The target is a SnoaL-like domain-containing protein from Actinomycetes.

Target sequence: MTTDTQASRTVAEKFVERLGRQDPDGIQELFAEEIDWHVPGSDTFSWAGRRTRREEVAPYFTTMWPHFVHGKSEVVLERVIVDGGDVVLLAVWTHTVAATGKEFTTPAAIHLRVEDNRIVRMHLYEDTLTVEKAFNAD

Starting nanobody, numbered sequentially along its chain: EVQLVESGGGLVQPGRSLTLSCAASGFTVSLFYMGWYRQAPGKQRELVAAIRLRDTTYADSVKGRFTISRDNAKNSIYLQMNSLRPEDTALYYCAASGILSEEFDYWGQGTQVTVSS

Predicted starting complex, target first:
């Protein structure tokens, strides 16, 4: 597989654009058939965990998004770092949990690995304690 | 579908202020490269101000007088125009593109600003 900083920049731009347009099928198209996907969270979060196939990408978003109040989410993208086949997106996410009404803000990093113009790895890093607390009704 | 709707234009006297607004739909403004362009009659469209991530850019002719800003909660960008001059008279456009792009792909219809005594 060939990696190139310019190819990675192109894929990163598409990923960010399609995320910003809330286009899960378009995001999924950027991935390789076999992937190394990880989103942290306890077993109570149906969208969290590992995924290994491209066709699991769009369902992640469509499963996750309904748990948040429509129109009360905010993302601030701070940096896009590209080095060879590696892309790191640094952002701050704010969501309001539909079930509890609680708002949370978490820093996040998304690591993408690009090979042959496809995303082969997506690992999310975020403040899981803050997220878990927002889903607790107490 | 990406849409950009400008508002806030009008007729003002020299030295006064206006605030332009651009409401975006179909995408999240904080994940896009956003800008304001203007076009005076008989002239080419020119960049006025742009915002991407934490960075802002201004045309030399407006530095110190105009300020671009972003309100992520309202999914909007603004152009605060102070100390307006007759030369600022133009049709003002909101524009957007991908966060790493060098060119703007999406454009609003424009809002007219007229500065005259």

Every structure and outcome here comes from a prediction model, and none has been measured.

## Step 1: F32R + R54N + I99Y

Binder F32 rests against target E17 and R21, R54 forms a salt bridge with target E78, and I99 touches target V16. With these replacements, the modelled interface deteriorates sharply. No reliable pose emerges, perhaps because all three CDRs are disturbed at once.

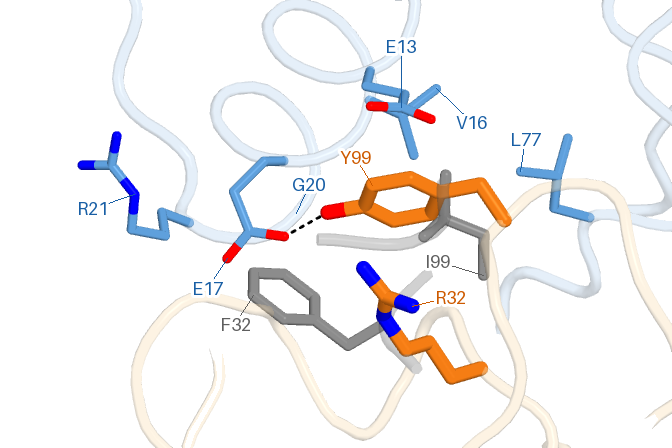
I99Y and F32R near target V16, E17 and R21, with old side chains gray, new ones orange and target residues blue. These views use one predicted model apiece and draw its polar contacts as dashes; only those that persist from model to model count as bonds in the text.

## Step 2: G98N + E103D

In CDR3, G98 grazes target E13 and E103 makes no lasting contact. The variant is far inferior by the score and cannot be placed with confidence. Such sparse contacts do not explain the loss.

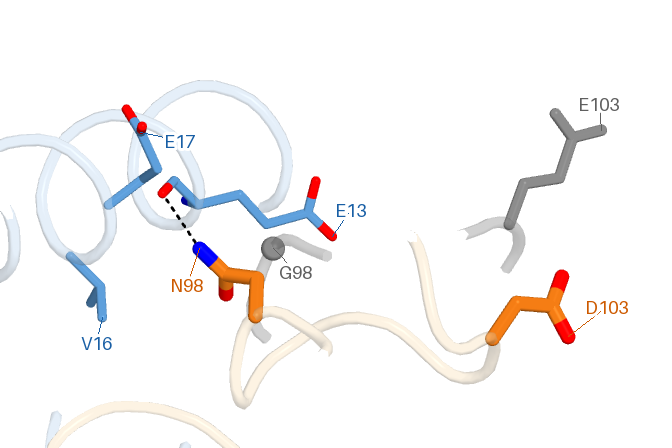
G98N and E103D, with target E13, V16 and E17.

## Step 3: G26L + F32H + S101T

In CDR1, G26 skims target G20 and R21, and F32 lies against target E17 and R21. In CDR3, the S101 backbone hydrogen-bonds to target E13. The modelled interface deteriorates badly, leaving the pose uncertain. The smaller, more polar histidine may cover the target helix less well, though its effect is not isolated.

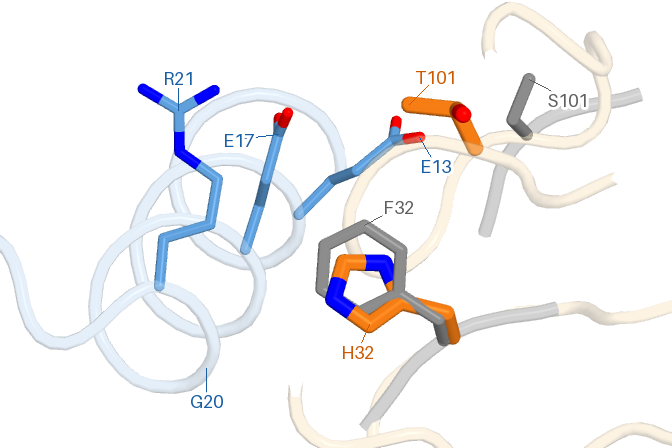
F32H and S101T laid onto the incumbent's pose, near target E13, E17 and R21.

## Step 4: L31F + G98R + I99Y + S101N

Binder L31 sits between helix and strand, on a hydrophobic patch of target V16, L19, G20, V75 and L77. Binder G98 and S101 meet target E13, while I99 touches target V16. By the score, this combination is much inferior. Without a dependable pose, I cannot single out a cause.

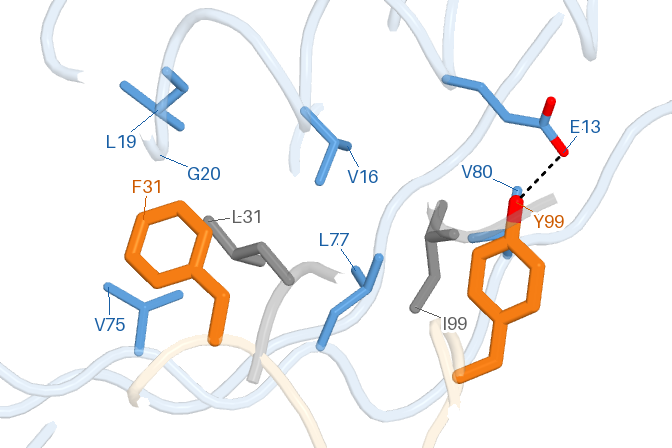
L31F and I99Y beside target V16, L19, V75 and L77.

## Step 5: G26D + T28N + G98N + L100E

Binder T28 hydrogen-bonds to the backbone of target G20, L100 leans on target R9 and E13, and both glycines only brush the helix. The modelled interface deteriorates greatly. No pose is convincing, and a glutamate near target E13 could contribute through charge repulsion.

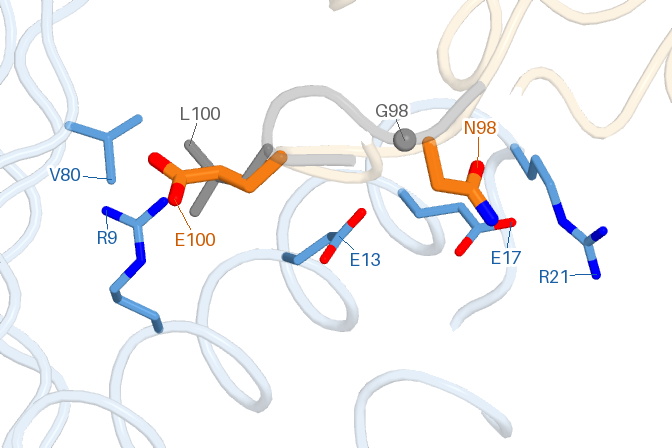
L100E and G98N superimposed on the incumbent's pose, with target R9, E13 and E17.

## Step 6: T28V + L31G + F32R

Within CDR1, T28 bonds to target G20, L31 covers the hydrophobic patch, and F32 meets target E17 and R21. The result is far inferior by the score, with no settled pose. Removing the side chain at 31 plausibly leaves the patch uncovered.

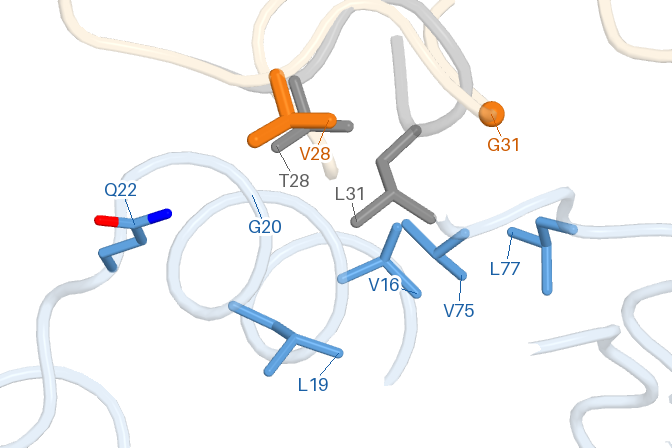
L31G and T28V laid onto the incumbent's pose, near target V16, G20 and V75.

## Step 7: L31W + L53G + R54Y + L100D

Binder L31 occupies the patch and L100 touches target R9 and E13. In CDR2, L53 contacts target L77 and R54 pairs with target E78. The modelled interface deteriorates, so the starting design remains the incumbent. The pose is unresolved, and giving up CDR2's hold on the strand may be part of the reason.

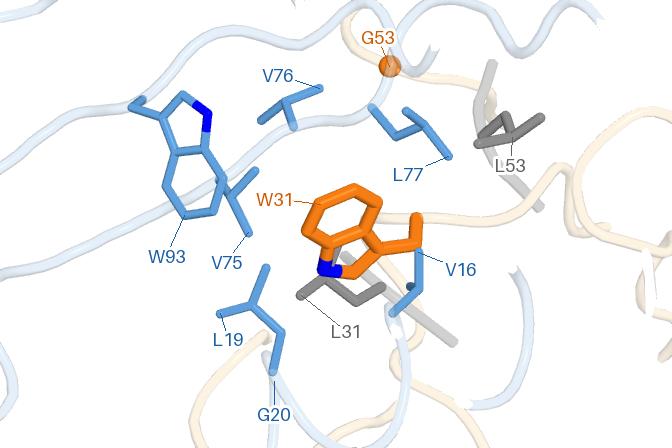
L31W and L53G, with target V16, V75, V76 and L77.

## Step 8: T28M + L31F + S97G + E103D

Binder T28 bonds to target G20 and L31 sits on the adjacent patch, while S97 and E103 in CDR3 have no steady partners. The modelled interface improves greatly, and this becomes the incumbent.

M28 keeps the backbone-to-backbone bond with target G20 and trades threonine's additional hydrogen bond for packing. F31 covers target V16, L19, G20 and V75. Elsewhere, L53 gains contact with target R79, and the L100 backbone bonds to target R9. The phenyl ring may fill the patch better than leucine, but it also appeared in step 4, so the credit belongs to the combination.

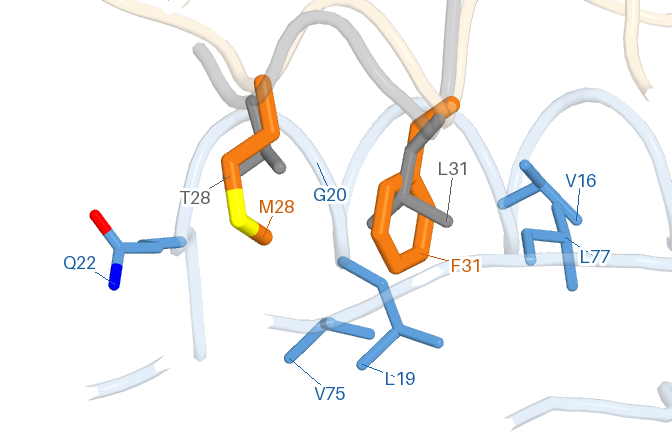
L31F and T28M against target V16, L19, G20 and V75.

## Step 9: S30T + F31W + F32N + R54Y

Binder S30 hydrogen-bonds to the backbone of target V75, and F31 fills the patch. F32 touches target E17, G20 and R21, and R54 pairs with target E78. The variant is inferior to the incumbent by the score.

The nanobody adopts a different pose. W31 moves to target A12, E13, V16, L77 and V80, N32 bonds to the backbone of target L77, Y54 bonds to target E13, and T30 has no stable contact. Tryptophan may be too bulky for the original seat, although the other replacements could also drive the shift.

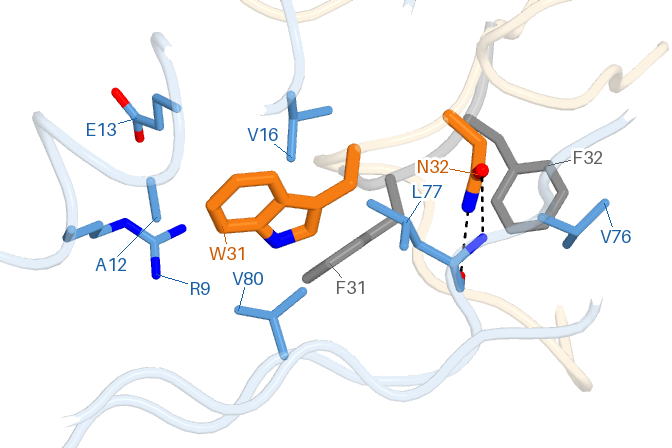
F31W and F32N near target A12, E13, V16 and L77, with the old binder laid onto the new pose.

## Step 10: G98T + I99W

Binder G98 hardly reaches target E13, and I99 rests on target V16. The modelled interface deteriorates markedly.

T98 hydrogen-bonds to target E13 and touches E17, W99 spreads over target V16, L77 and V80, and binder V2 meets target R21. However, L53 loses target R79 and L100 loses its bond to target R9. The larger residues may gain their contacts by unsettling their neighbours.

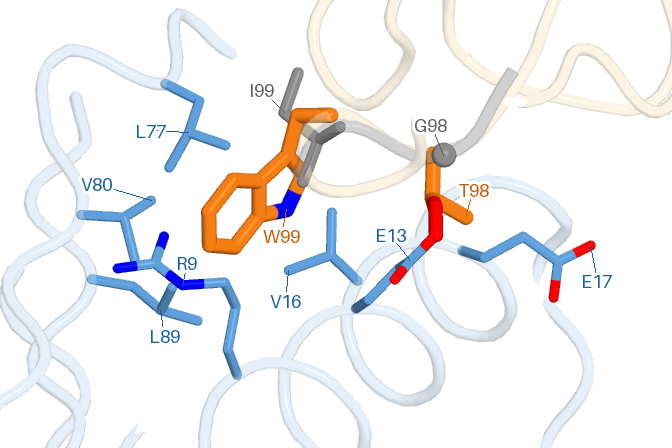
I99W and G98T, with target E13, V16, L77 and V80.

## Step 11: M28T + F31I + R54V + L100F

Binder M28 holds target G20, F31 covers the patch, and R54 pairs with target E78. L100 lies against target R9, E13 and V80. By the score this set is far inferior, and its placement is unreliable. Losing the ring at 31 or the salt bridge at 54 could account for that.

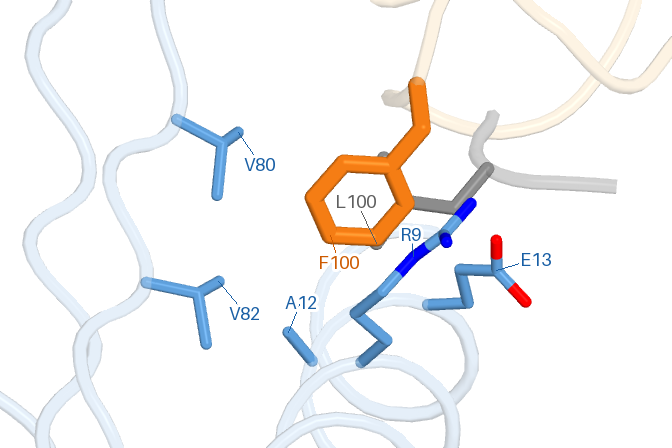
L100F near target R9, E13, V80 and V82.

## Step 12: M28T + L100F

Two of those replacements now come alone, at M28 on target G20 and at L100, whose backbone bonds to target R9. The modelled interface improves, giving a new incumbent.

T28 retains the backbone bond with target G20. F100 spans target R9, E13, V80 and V82, and its backbone now bonds to E13. Binder S30 adds contact with target V76 and a bond to the backbone of target L77, which F31 also reaches. The larger ring probably helps bridge helix and strand. The comparison also points to F31I, R54V or both as the trouble in step 11.

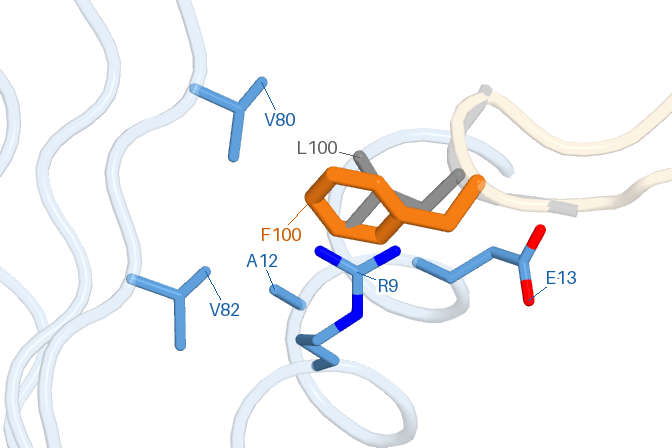
L100F beside target R9, A12, E13, V80 and V82.

## Step 13: F31L + F32W + L53I + S101T

Binder F31 occupies the patch, F32 touches target E17 and G20, L53 lies along target L77 to R79, and S101 bonds to target E13. The modelled interface deteriorates steeply, with no trustworthy pose. Each replacement roughly preserves chemical character, which suggests that shape matters too.

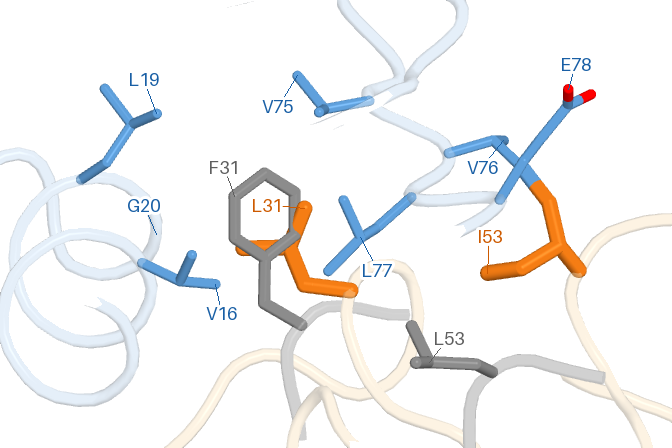
F31L and L53I, with target V16, V75, L77 and E78.

## Step 14: F31L + F32I + L53Q

The binder's F31 on the patch, F32 on the target helix and L53 on the strand are replaced again. This variant is much inferior by the score, and its position is uncertain. Removing both rings and making 53 polar probably erodes hydrophobic packing.

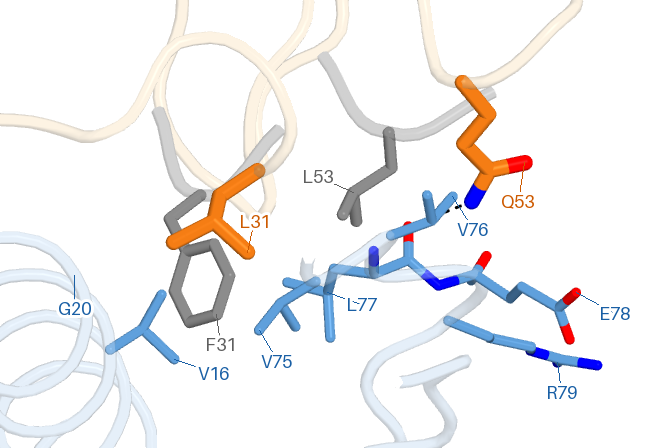
F31L and L53Q near target V16, V75, L77 and R79.

## Step 15: T28M + Y33L + G98R

Binder T28 makes its backbone bond with target G20, Y33 in CDR1 has no persistent contact, and G98 grazes target E13. The variant is superior by the score and takes over as incumbent.

R98 lies against target E13 and forms a salt bridge with it. M28 keeps the backbone bond and adds packing on target G20 and V75, while L33 still has no steady partner. The charge pair is an attractive explanation, but it is not tested alone, and the same arginine did not rescue step 4.

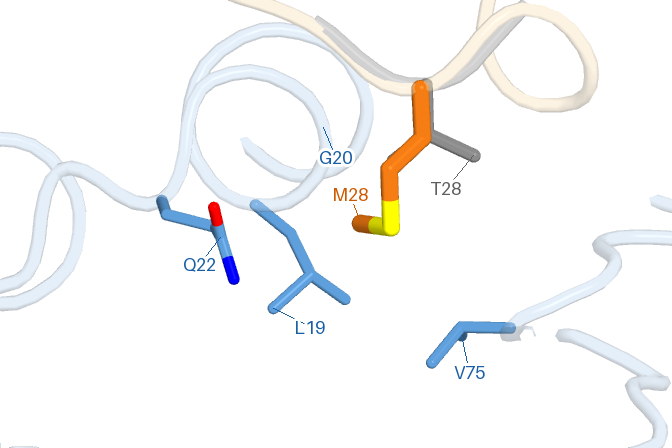
T28M beside target L19, G20, Q22 and V75.

## Step 16: L53H + S101Y + Y106R

Binder L53 touches target L77, the S101 backbone bonds to target E13, and Y106 in CDR3 brushes target E17 and R21. The modelled interface deteriorates severely.

H53 contacts target V76, Y101 bonds to target E13, and R106 forms a salt bridge with target E17. Framework R70 and A73 gain interactions with target E74 and G71, respectively. Meanwhile, M28 exchanges target V75 for Q22, and S30 loses its bond to target V75 and its contact with V76. The new polar contacts apparently do not make up for loosening CDR1 from the strand.

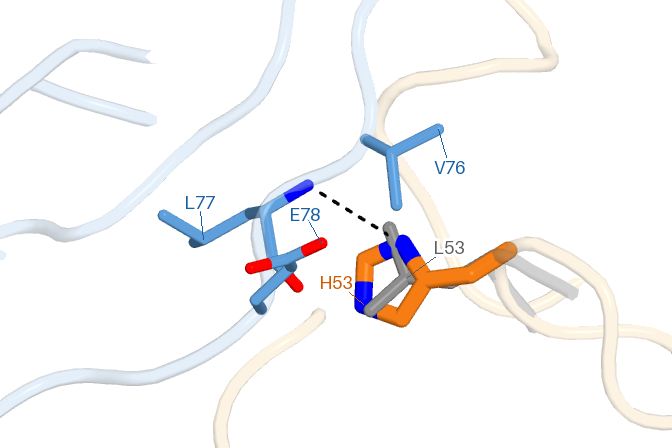
L53H near target V76, L77 and E78, with the old binder laid onto the new pose.

## Step 17: S30F + R98N + Y106N

Binder S30 bonds to the backbones of target V75 and L77, R98 pairs with target E13, and Y106 lightly touches the helix. By the score, the variant is far inferior, and no clear pose results. Phenylalanine lacks serine's hydroxyl and asparagine cannot form the salt bridge, so either could be costly.

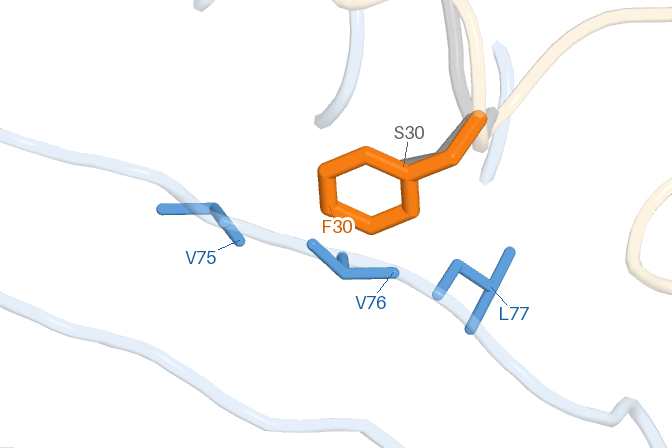
S30F superimposed on the incumbent's pose, with target V75, V76 and L77.

## Step 18: F27Y + M28N + S30W + F100T

In CDR1, F27 touches target R21, M28 rests on target G20 and V75, and S30 bonds to the strand. F100 covers target R9, E13 and V80. The modelled interface deteriorates heavily, leaving no credible pose. Crowding at 30 and lost hydrophobic surface at 28 and 100 are plausible causes.

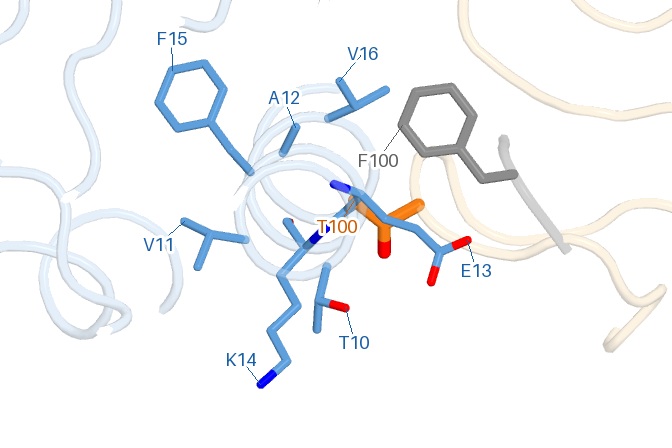
F100T laid onto the incumbent's pose, near target A12, E13 and V16.

## The resulting design

The best design is the one from step 15, far superior to the start by the score and with a confidently predicted interface. It carries T28M + L31F + Y33L + S97G + G98R + L100F + E103D.

Final sequence: EVQLVESGGGLVQPGRSLTLSCAASGFMVSFFLMGWYRQAPGKQRELVAAIRLRDTTYADSVKGRFTISRDNAKNSIYLQMNSLRPEDTALYYCAAGRIFSEDFDYWGQGTQVTVSS

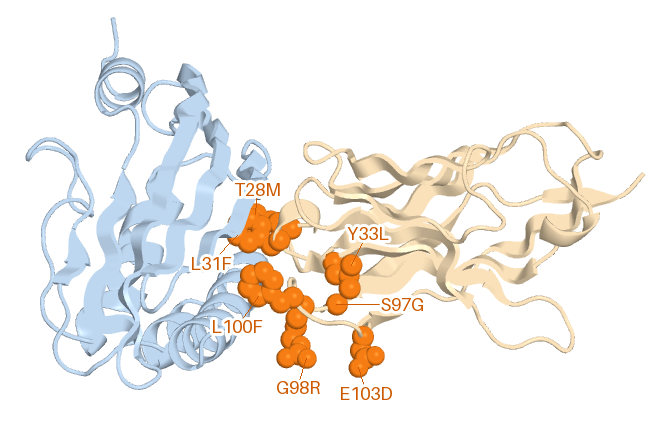
The whole final complex, with the target pale blue, the binder pale orange and side chains that differ from the start as orange spheres.

## What this target wants

The predictions favor a binder that spans the target's helix and neighbouring strand. CDR1 supplies the core, with phenylalanine at 31 on target V16, L19, G20, V75 and L77, and another at 32 against target E17 and G20. A small hydrogen-bonding serine suits 30, facing the strand's backbone. Position 28 bonds to target G20 through its backbone as either threonine or methionine, with methionine adding packing.

In CDR3, the favored arrangement surrounds target E13 with arginine at 98 and backbone hydrogen bonds from 100 and 101. Isoleucine at 99 covers target V16, and phenylalanine at 100 reaches target V80. Along the strand, binder L53 rests on target L77, and framework N72 and A73 meet target E74. The case for R54 is less clear, since it ends near the like-charged target R79, without its earlier salt bridge.

The predictions disfavor combinations that enlarge 30, replace F32 or L53, put glycine or tryptophan at 31, or place aromatics at 99 or acidic or polar residues at 100. These warnings all come from grouped replacements, so none is established alone. Extra contacts are also disfavored when they come at the expense of the existing hold on the strand.